A phenylalanine on a target loop, cradled by several binder side chains, was the landmark of this site. The target was a capsid protein, or possibly one domain of it, from unclassified RNA viruses ShiM-2016, and the binder was an 81-residue miniprotein.

Target sequence: MSTFSSLVIGSNTFIPTAPGYYSLSTRGFSDPRNQIKISGGKFNAKTGRVTAAVSRLWETDVTVAGLPVRSAAEVAIIMTLGRGITATNADVLLSDLNTLLDPARLDQILQGGF

Starting binder: SFEEAIKKFLEFAKEDGGGKVFFIEKDGKLALVQQFIKVEDGILYNVAIVDENGKVLVNVKVVLKNEKEMREFAKKKLKSH

Folding the sequences together gives this model.
């Protein structure tokens, strides 16, 4: 059973379909994927490290030479938190990356900038 | 065809994380059902109905109490189309 009943982002609702899988509520058979996946934290008792991940996947049909092609975008956040690192600490890091990745910088990075 | 629709539905079900699937045929139509995760008011199902050519006639998500209610729902939809 999933920890969350549904996930709301703006006007979109993602409903649980399986453990860690959340799909857009309006997605039906044959529709492109539109989903959120959550890998809940995995604790390593030897090191005290916790690893977790959240991803956002979106597919769309585009036209290439008059033919439909299903294309996808996926963005993932992978968190590895060492001993004594709190969720509040991790939130600061997430906020930092969100601030860094404005549209212009994201475009530069996607074109191979570093 | 029903065979092509079944193949596509099995791939579709894997994309949503898998789960139990059901196929119910009646009157030249096929119900393609995936059982999702249990929610507060019952079990979430994805129900699609196709004709012999694979055309999608019904494509809904519904919360039902159990597999029995799901089969009754699917049969009712098969009868209506």
């Amino acid at each position: 059973m999933s920890t969350f009943s549904s996930l709301v982002i703006g006007s979109n609702t993602f409903i649980p379909t399986a453990p860690g899988y959340y799909s857009l509520s309006t997605r039906g058979f044959s529709d492109p994927r539109n989903q959120i996946k959550i890998s809940g934290g995995k604790f390593n008792a030897k090191t005290g490290r916790v690893t977790a991940a959240v991803s956002r996947l979106w597919e769309t049909d585009v036209t290439v030479a008059g033919l439909p092609v299903r294309s996808a975008a996926e963005v993932a956040i992978i968190m590895t938190l060492g001993r004594g690192i709190t969720a509040t600490n991790a939130d600061v890091l997430l906020s930092d990356l969100n601030t860094l990745l404005d549209p212009a910088r994201l475009d530069q990075i996607l074109q191979g900038g570093f | 065809s029903f065979e092509e629709a079944i193949k596509k539905f099995l791939e579709f079900a894997k994309e949503d994380g898998g789960g139990k699937v059901f196929f119910i045929e009646k009157d030249g139509k096929l119900a393609l059902v995936q059982q999702f995760i249990k929610v507060e008011d019952g079990i979430l199902y994805n129900v699609a109905i196709v004709d012999e050519n694979g055309k999608v006639l019904v494509n809904v998500k519904v919360v039902l109490k159990n597999e029995k209610e799901m089969r009754e729902f699917a049969k009712k939809k098969l009868k209506s189309h």

All structures and binding effects here came from computation, not from experiment.

That phenylalanine, F29, lay against binder K8, F9, F12, L32, A48 and N59. Nearby, target R27 formed salt bridges with binder E15 and D16. Each step was compared with the baseline, the best design up to that point.

## Step 1: D16I and L44F

Together, D16I in the first helix and L44F in the third strand were predicted to impair binding. Besides its salt bridge, D16 had hydrogen-bonded to target S23 and T17, while L44 only grazed target I15 and P16. The variant had no reliable pose. Isoleucine's lack of a polar side chain was a likely cause, though L44F may have contributed.

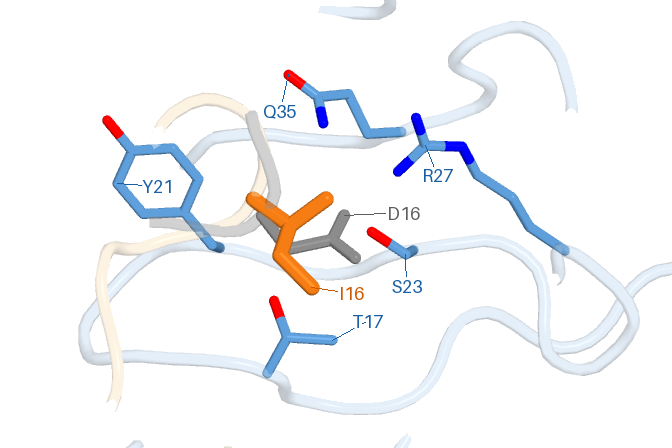
D16I, overlaid on the earlier pose, near target T17, S23 and R27, with the old side chain gray, the new one orange and target residues blue. Here and below, any dashes link polar atoms that lie close in one sampled model; the discussion ignores those that don't recur across predictions.

## Step 2: F9M and E15K

The first-helix swaps F9M and E15K were expected to hurt. F9 had rested on target F29, and E15 had paired with target R27 and lain against R33. The new complex could not be placed with confidence. Lysine beside two arginines suggested repulsion, but the lost aromatic ring could also have mattered.

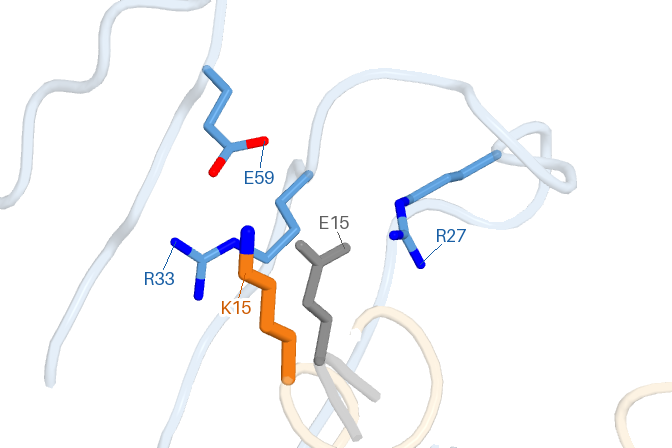
E15K with target R27, R33 and E59.

## Step 3: D16Y

With D16Y alone, the binder was predicted to bind more weakly, and its pose became uncertain. Tyrosine can form hydrogen bonds, but it is bulky and uncharged, so it probably could not replace aspartate between target S23 and R27.

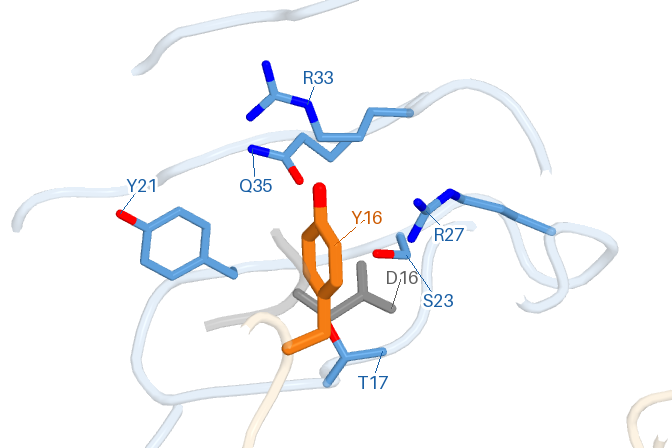
D16Y among target T17, Y21, S23 and R27.

## Step 4: G17D and F36W

Combining G17D, in a loop, with F36W, in the second strand, was predicted to impair binding. Binder G17 had only brushed target A18 and Y21, and F36 had leaned on target T17. No dependable pose emerged. Either larger residue might have crowded the site, and losing glycine might have strained the loop.

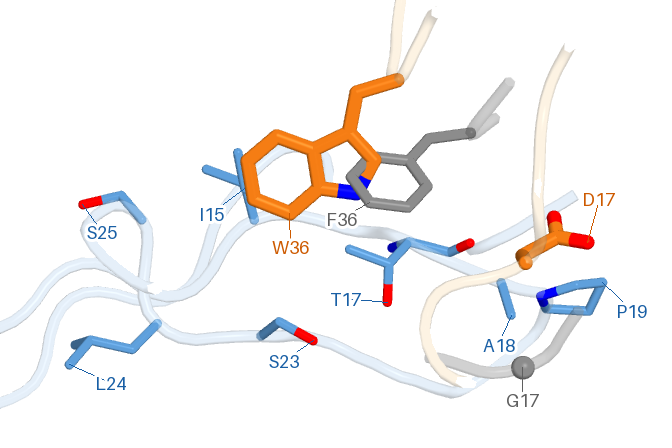
F36W and G17D near target I15, T17, A18 and P19.

## Step 5: E15K and F36H

E15K, now paired with F36H, was expected to hurt. The swaps removed an acid facing target R27 and put a more polar ring where F36 had met target T17, leaving the pose unresolved. Both E15K variants had fared poorly, which cast suspicion on the charge reversal without isolating it.

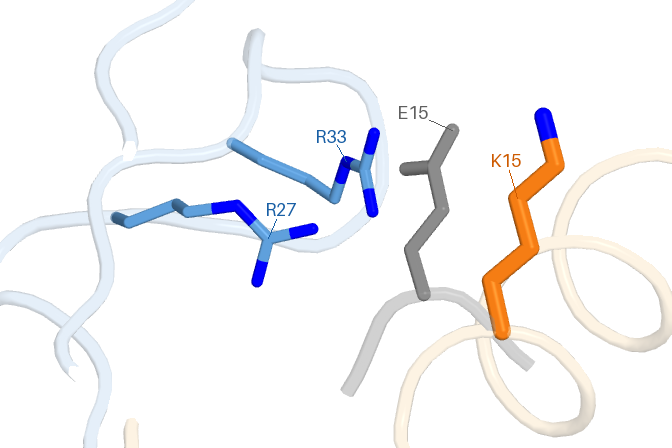
E15K beside target R27 and R33.

## Step 6: F9N

On its own, F9N was predicted to weaken binding. No trustworthy pose remained. A small polar amide presumably made a poor substitute for the ring that had helped enclose target F29.

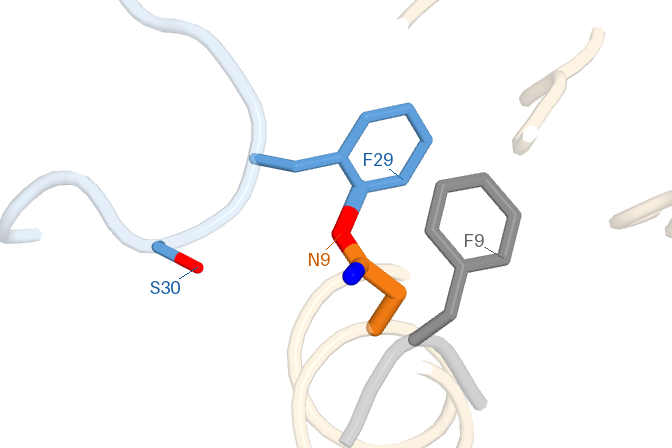
F9N next to target F29 and S30.

## Step 7: F12Y

F12Y, in the first helix, left predicted binding about the same. Tyrosine kept phenylalanine's packing across target R27, G28 and F29 and added a hydrogen bond to the F29 backbone. The new bond may only have repaid the cost of taking the hydroxyl out of water.

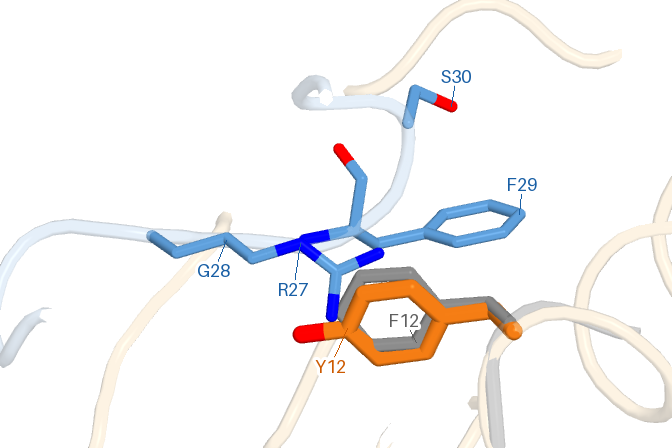
F12Y against target R27, G28 and F29.

## Step 8: K38Y

The loop swap K38Y was expected neither to help nor to hurt. Neither lysine nor tyrosine made lasting contact with the target, so the ring apparently found nothing to grip.

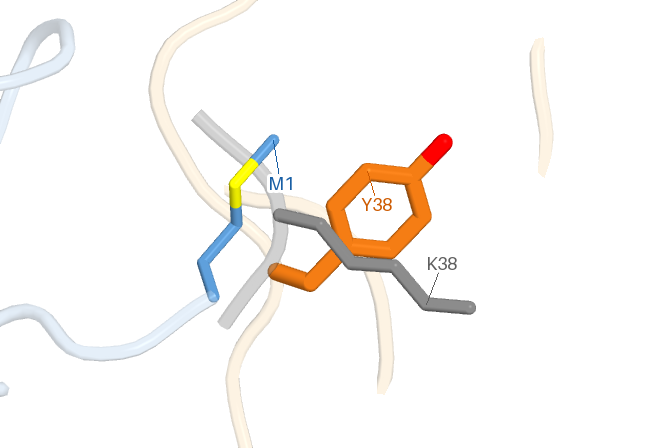
K38Y near target M1.

## Step 9: I37T

Predicted binding hardly changed with I37T, in the second strand. Isoleucine had touched target P16 and A18, whereas threonine reached only P16. The position seemed to tolerate a smaller, more polar branched residue. The starting design remained the baseline.

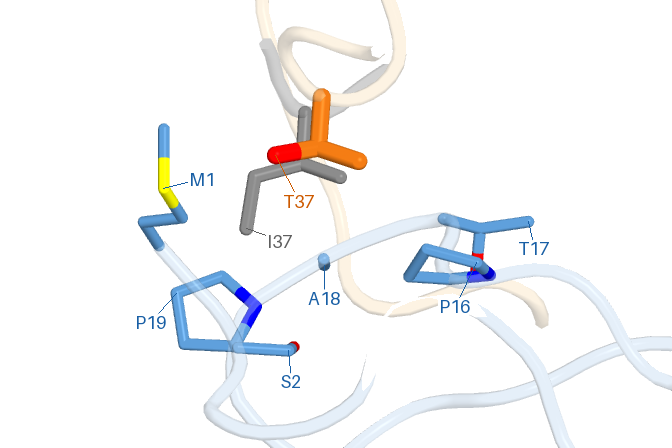
I37T alongside target P16, T17 and A18.

## Step 10: D16E

D16E was predicted to bind far more tightly and became the baseline. Glutamate made the same contacts as aspartate: the salt bridge to target R27, the hydrogen bond to S23, and packing plus a backbone hydrogen bond with T17. Elsewhere, binder V56 joined the cluster around target F29. The extra methylene may have let the acid reach its partners while the binder settled more comfortably.

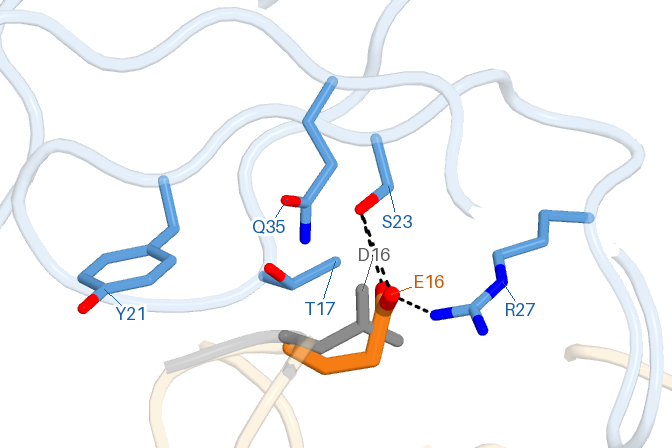
D16E with target T17, S23 and R27.

## Step 11: F36Y and K77L

F36Y and the second-helix swap K77L were together predicted to improve binding, and both were carried forward. Y36 kept the contact with target T17 and also reached I15, although binder N59 lost its packing against target G28. Position 77 stayed clear of the target. Broader ring contact or a steadier helix could explain the gain, but neither swap was tested alone.

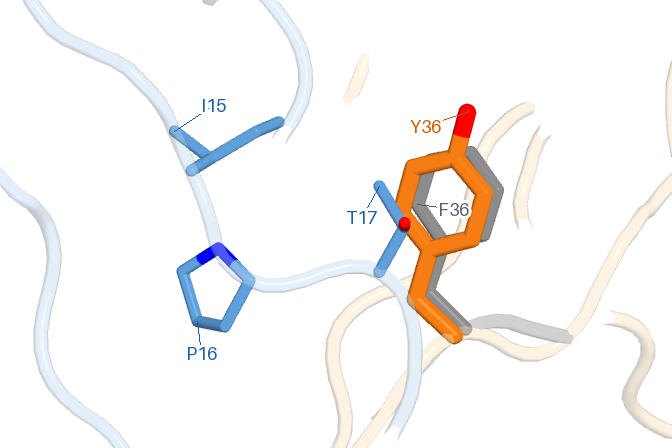
F36Y over target I15, P16 and T17.

## Step 12: K26E

K26E, in the first strand, was expected to hurt badly, and it left no credible pose. K26 had made no persistent target contact, so the interface offered no explanation. The charge reversal might have disturbed the binder's own fold.

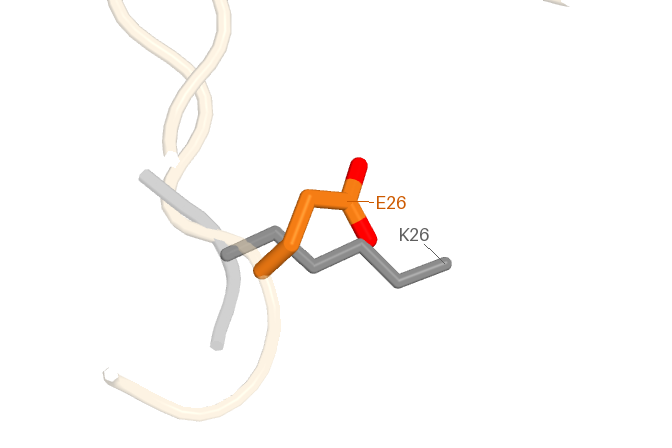
K26E, with no target residue close enough to be drawn.

## Step 13: N59S

The variant carrying N59S, in the fourth strand, was predicted to bind more weakly. Serine, like asparagine, hydrogen-bonded to the backbone of target F29, so the contacts did not account for the loss. Perhaps the shorter side chain made that bond with poorer geometry.

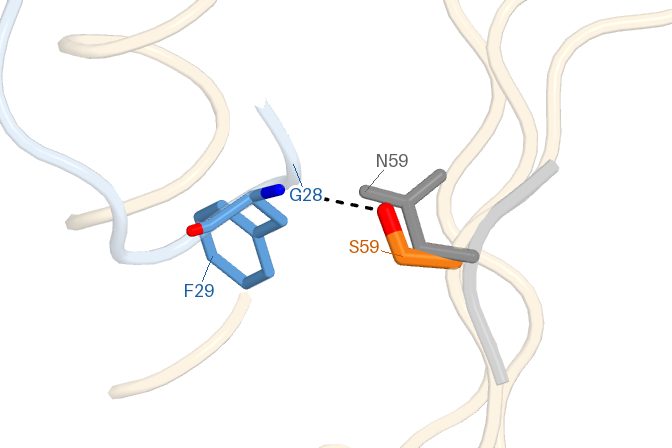
N59S beside target G28 and F29.

## Step 14: E16K and Y36L

E16K with Y36L was predicted to impair binding severely. A positive charge replaced the acid paired with target R27, and leucine replaced the ring lying on target I15 and T17. The pose was no longer well defined. Repulsion from R27 was plausible, but its share could not be separated from that of the lost ring.

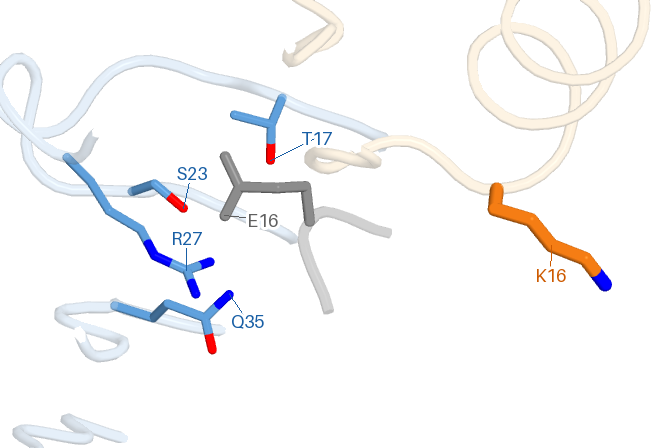
E16K, overlaid on the earlier pose, near target T17, S23 and R27.

## Step 15: E16S

By itself, E16S was expected to hurt greatly. Serine kept the backbone hydrogen bond with target T17 but lost the packing there, the bond to S23 and the salt bridge to R27. With the binder still docked, this was the clearest sign that position 16 needed both reach and negative charge.

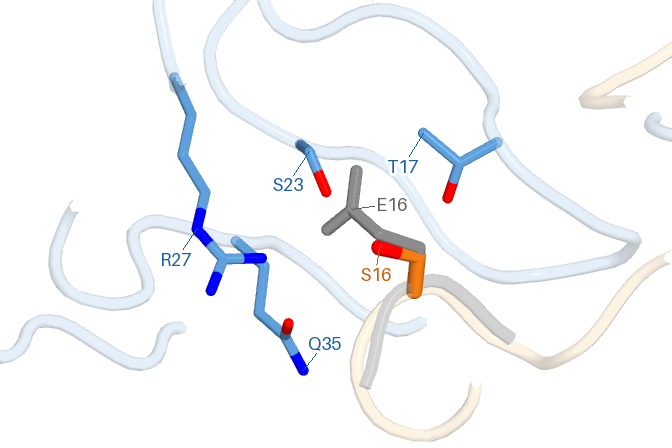
E16S with target T17, S23 and R27.

## Step 16: L32A and L44R

A binder with the strand swaps L32A and L44R was predicted to bind far more weakly. L32 had supported target F29, and L44 had lightly touched target I15 and P16. No convincing pose was found. Alanine may have left a gap beside F29, arginine may have suited its nonpolar neighbours poorly, or both.

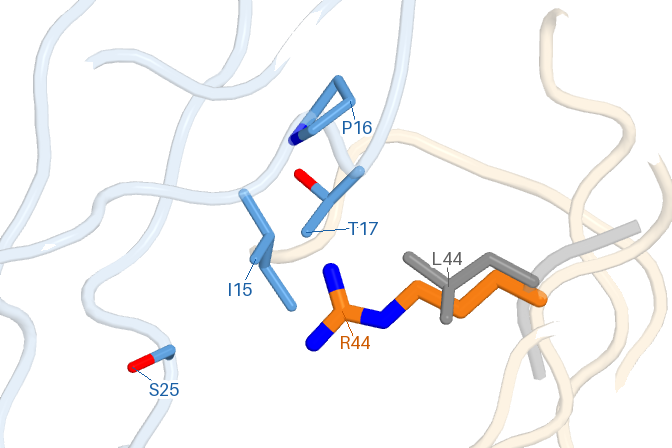
L44R, overlaid on the earlier pose, near target I15, P16 and T17.

## Step 17: I37V

I37V was predicted to improve binding and entered the baseline. Isoleucine had by now been packing only against target P16, whereas valine met F4, P16 and A18. Binder K38 also came to rest on target M1 and formed a backbone-to-backbone hydrogen bond with F4. Trimming one carbon probably let the target's N-terminal segment approach. Threonine, similar in size, had brought no gain on an earlier baseline, hinting that nonpolar character mattered too.

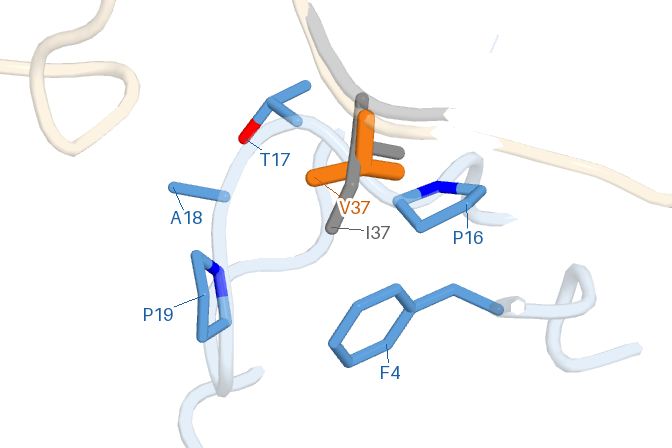
I37V among target F4, P16 and A18.

## Step 18: E40N

The loop swap E40N made little predicted difference. Glutamate had skimmed target T3 and F4, and asparagine skimmed only F4. Such marginal contacts probably contributed little.

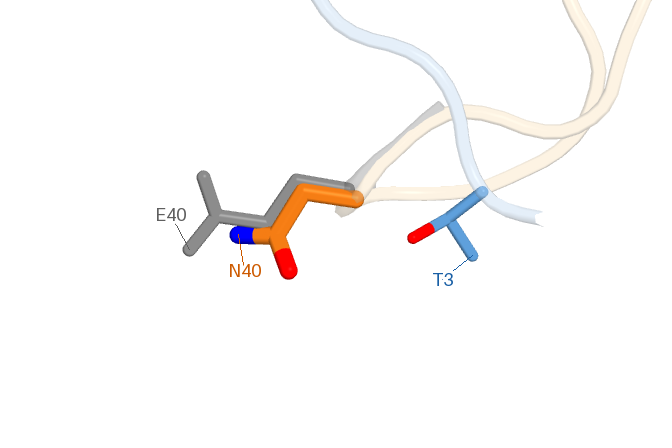
E40N near target T3.

## Step 19: E40Q

E40Q was likewise predicted to bind about as tightly as the baseline. Glutamine kept the faint contacts with target T3 and F4, again suggesting that this charge was dispensable. Neither swap at position 40 was kept.

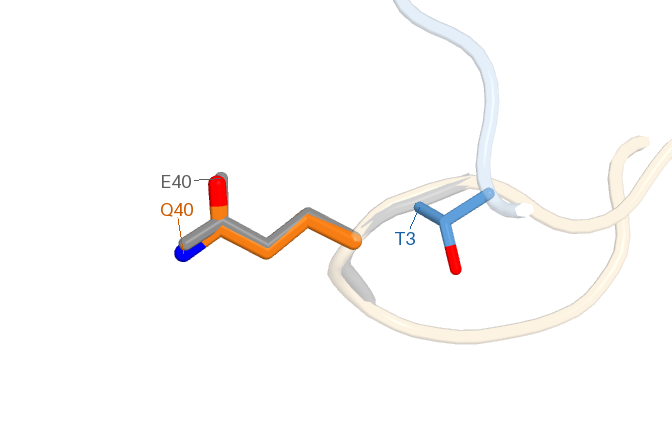
E40Q near target T3.

## What the target favored

The best design came from step 17 and carried D16E, F36Y, I37V and K77L. It had a confidently modelled interface and was predicted to bind far more tightly than the start.

Final binder: SFEEAIKKFLEFAKEEGGGKVFFIEKDGKLALVQQYVKVEDGILYNVAIVDENGKVLVNVKVVLKNEKEMREFAKKLLKSH

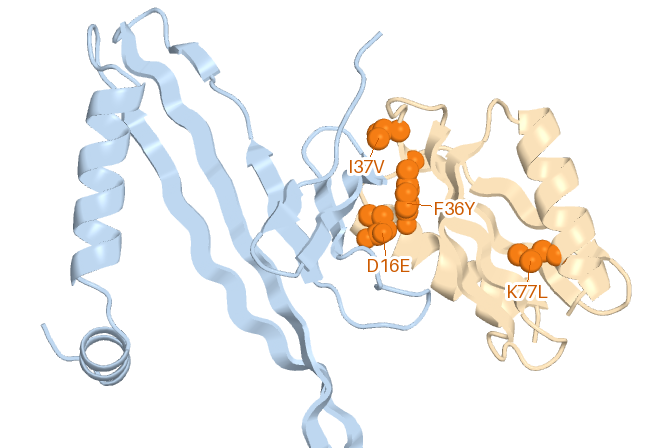
The final complex, with the target pale blue, the binder pale orange and the side chains that differ from the start as orange spheres.

The predictions favored a largely hydrophobic cradle for target F29, built from binder F9, F12, L32, A48, V56 and the aliphatic stem of K8. Position 12 accepted either phenylalanine or tyrosine, and asparagine was preferred to serine at 59 for meeting the F29 backbone.

Target R27 was best served by acids, above all glutamate at binder position 16, which also engaged S23 and T17. E15 supplied a second salt bridge, though it was never changed alone. Against the target's I15 to A18 stretch and F4, the predictions favored a small nonpolar valine at 37 and, less certainly, tyrosine at 36.

They argued against uncharged residues at 16, a small polar residue at 9 and an acid at 26, even though that position lay off the interface. Lysine facing R27 and alanine at 32 also looked unfavorable, but only in paired swaps. The side chains tried at 38 and 40 made little predicted difference.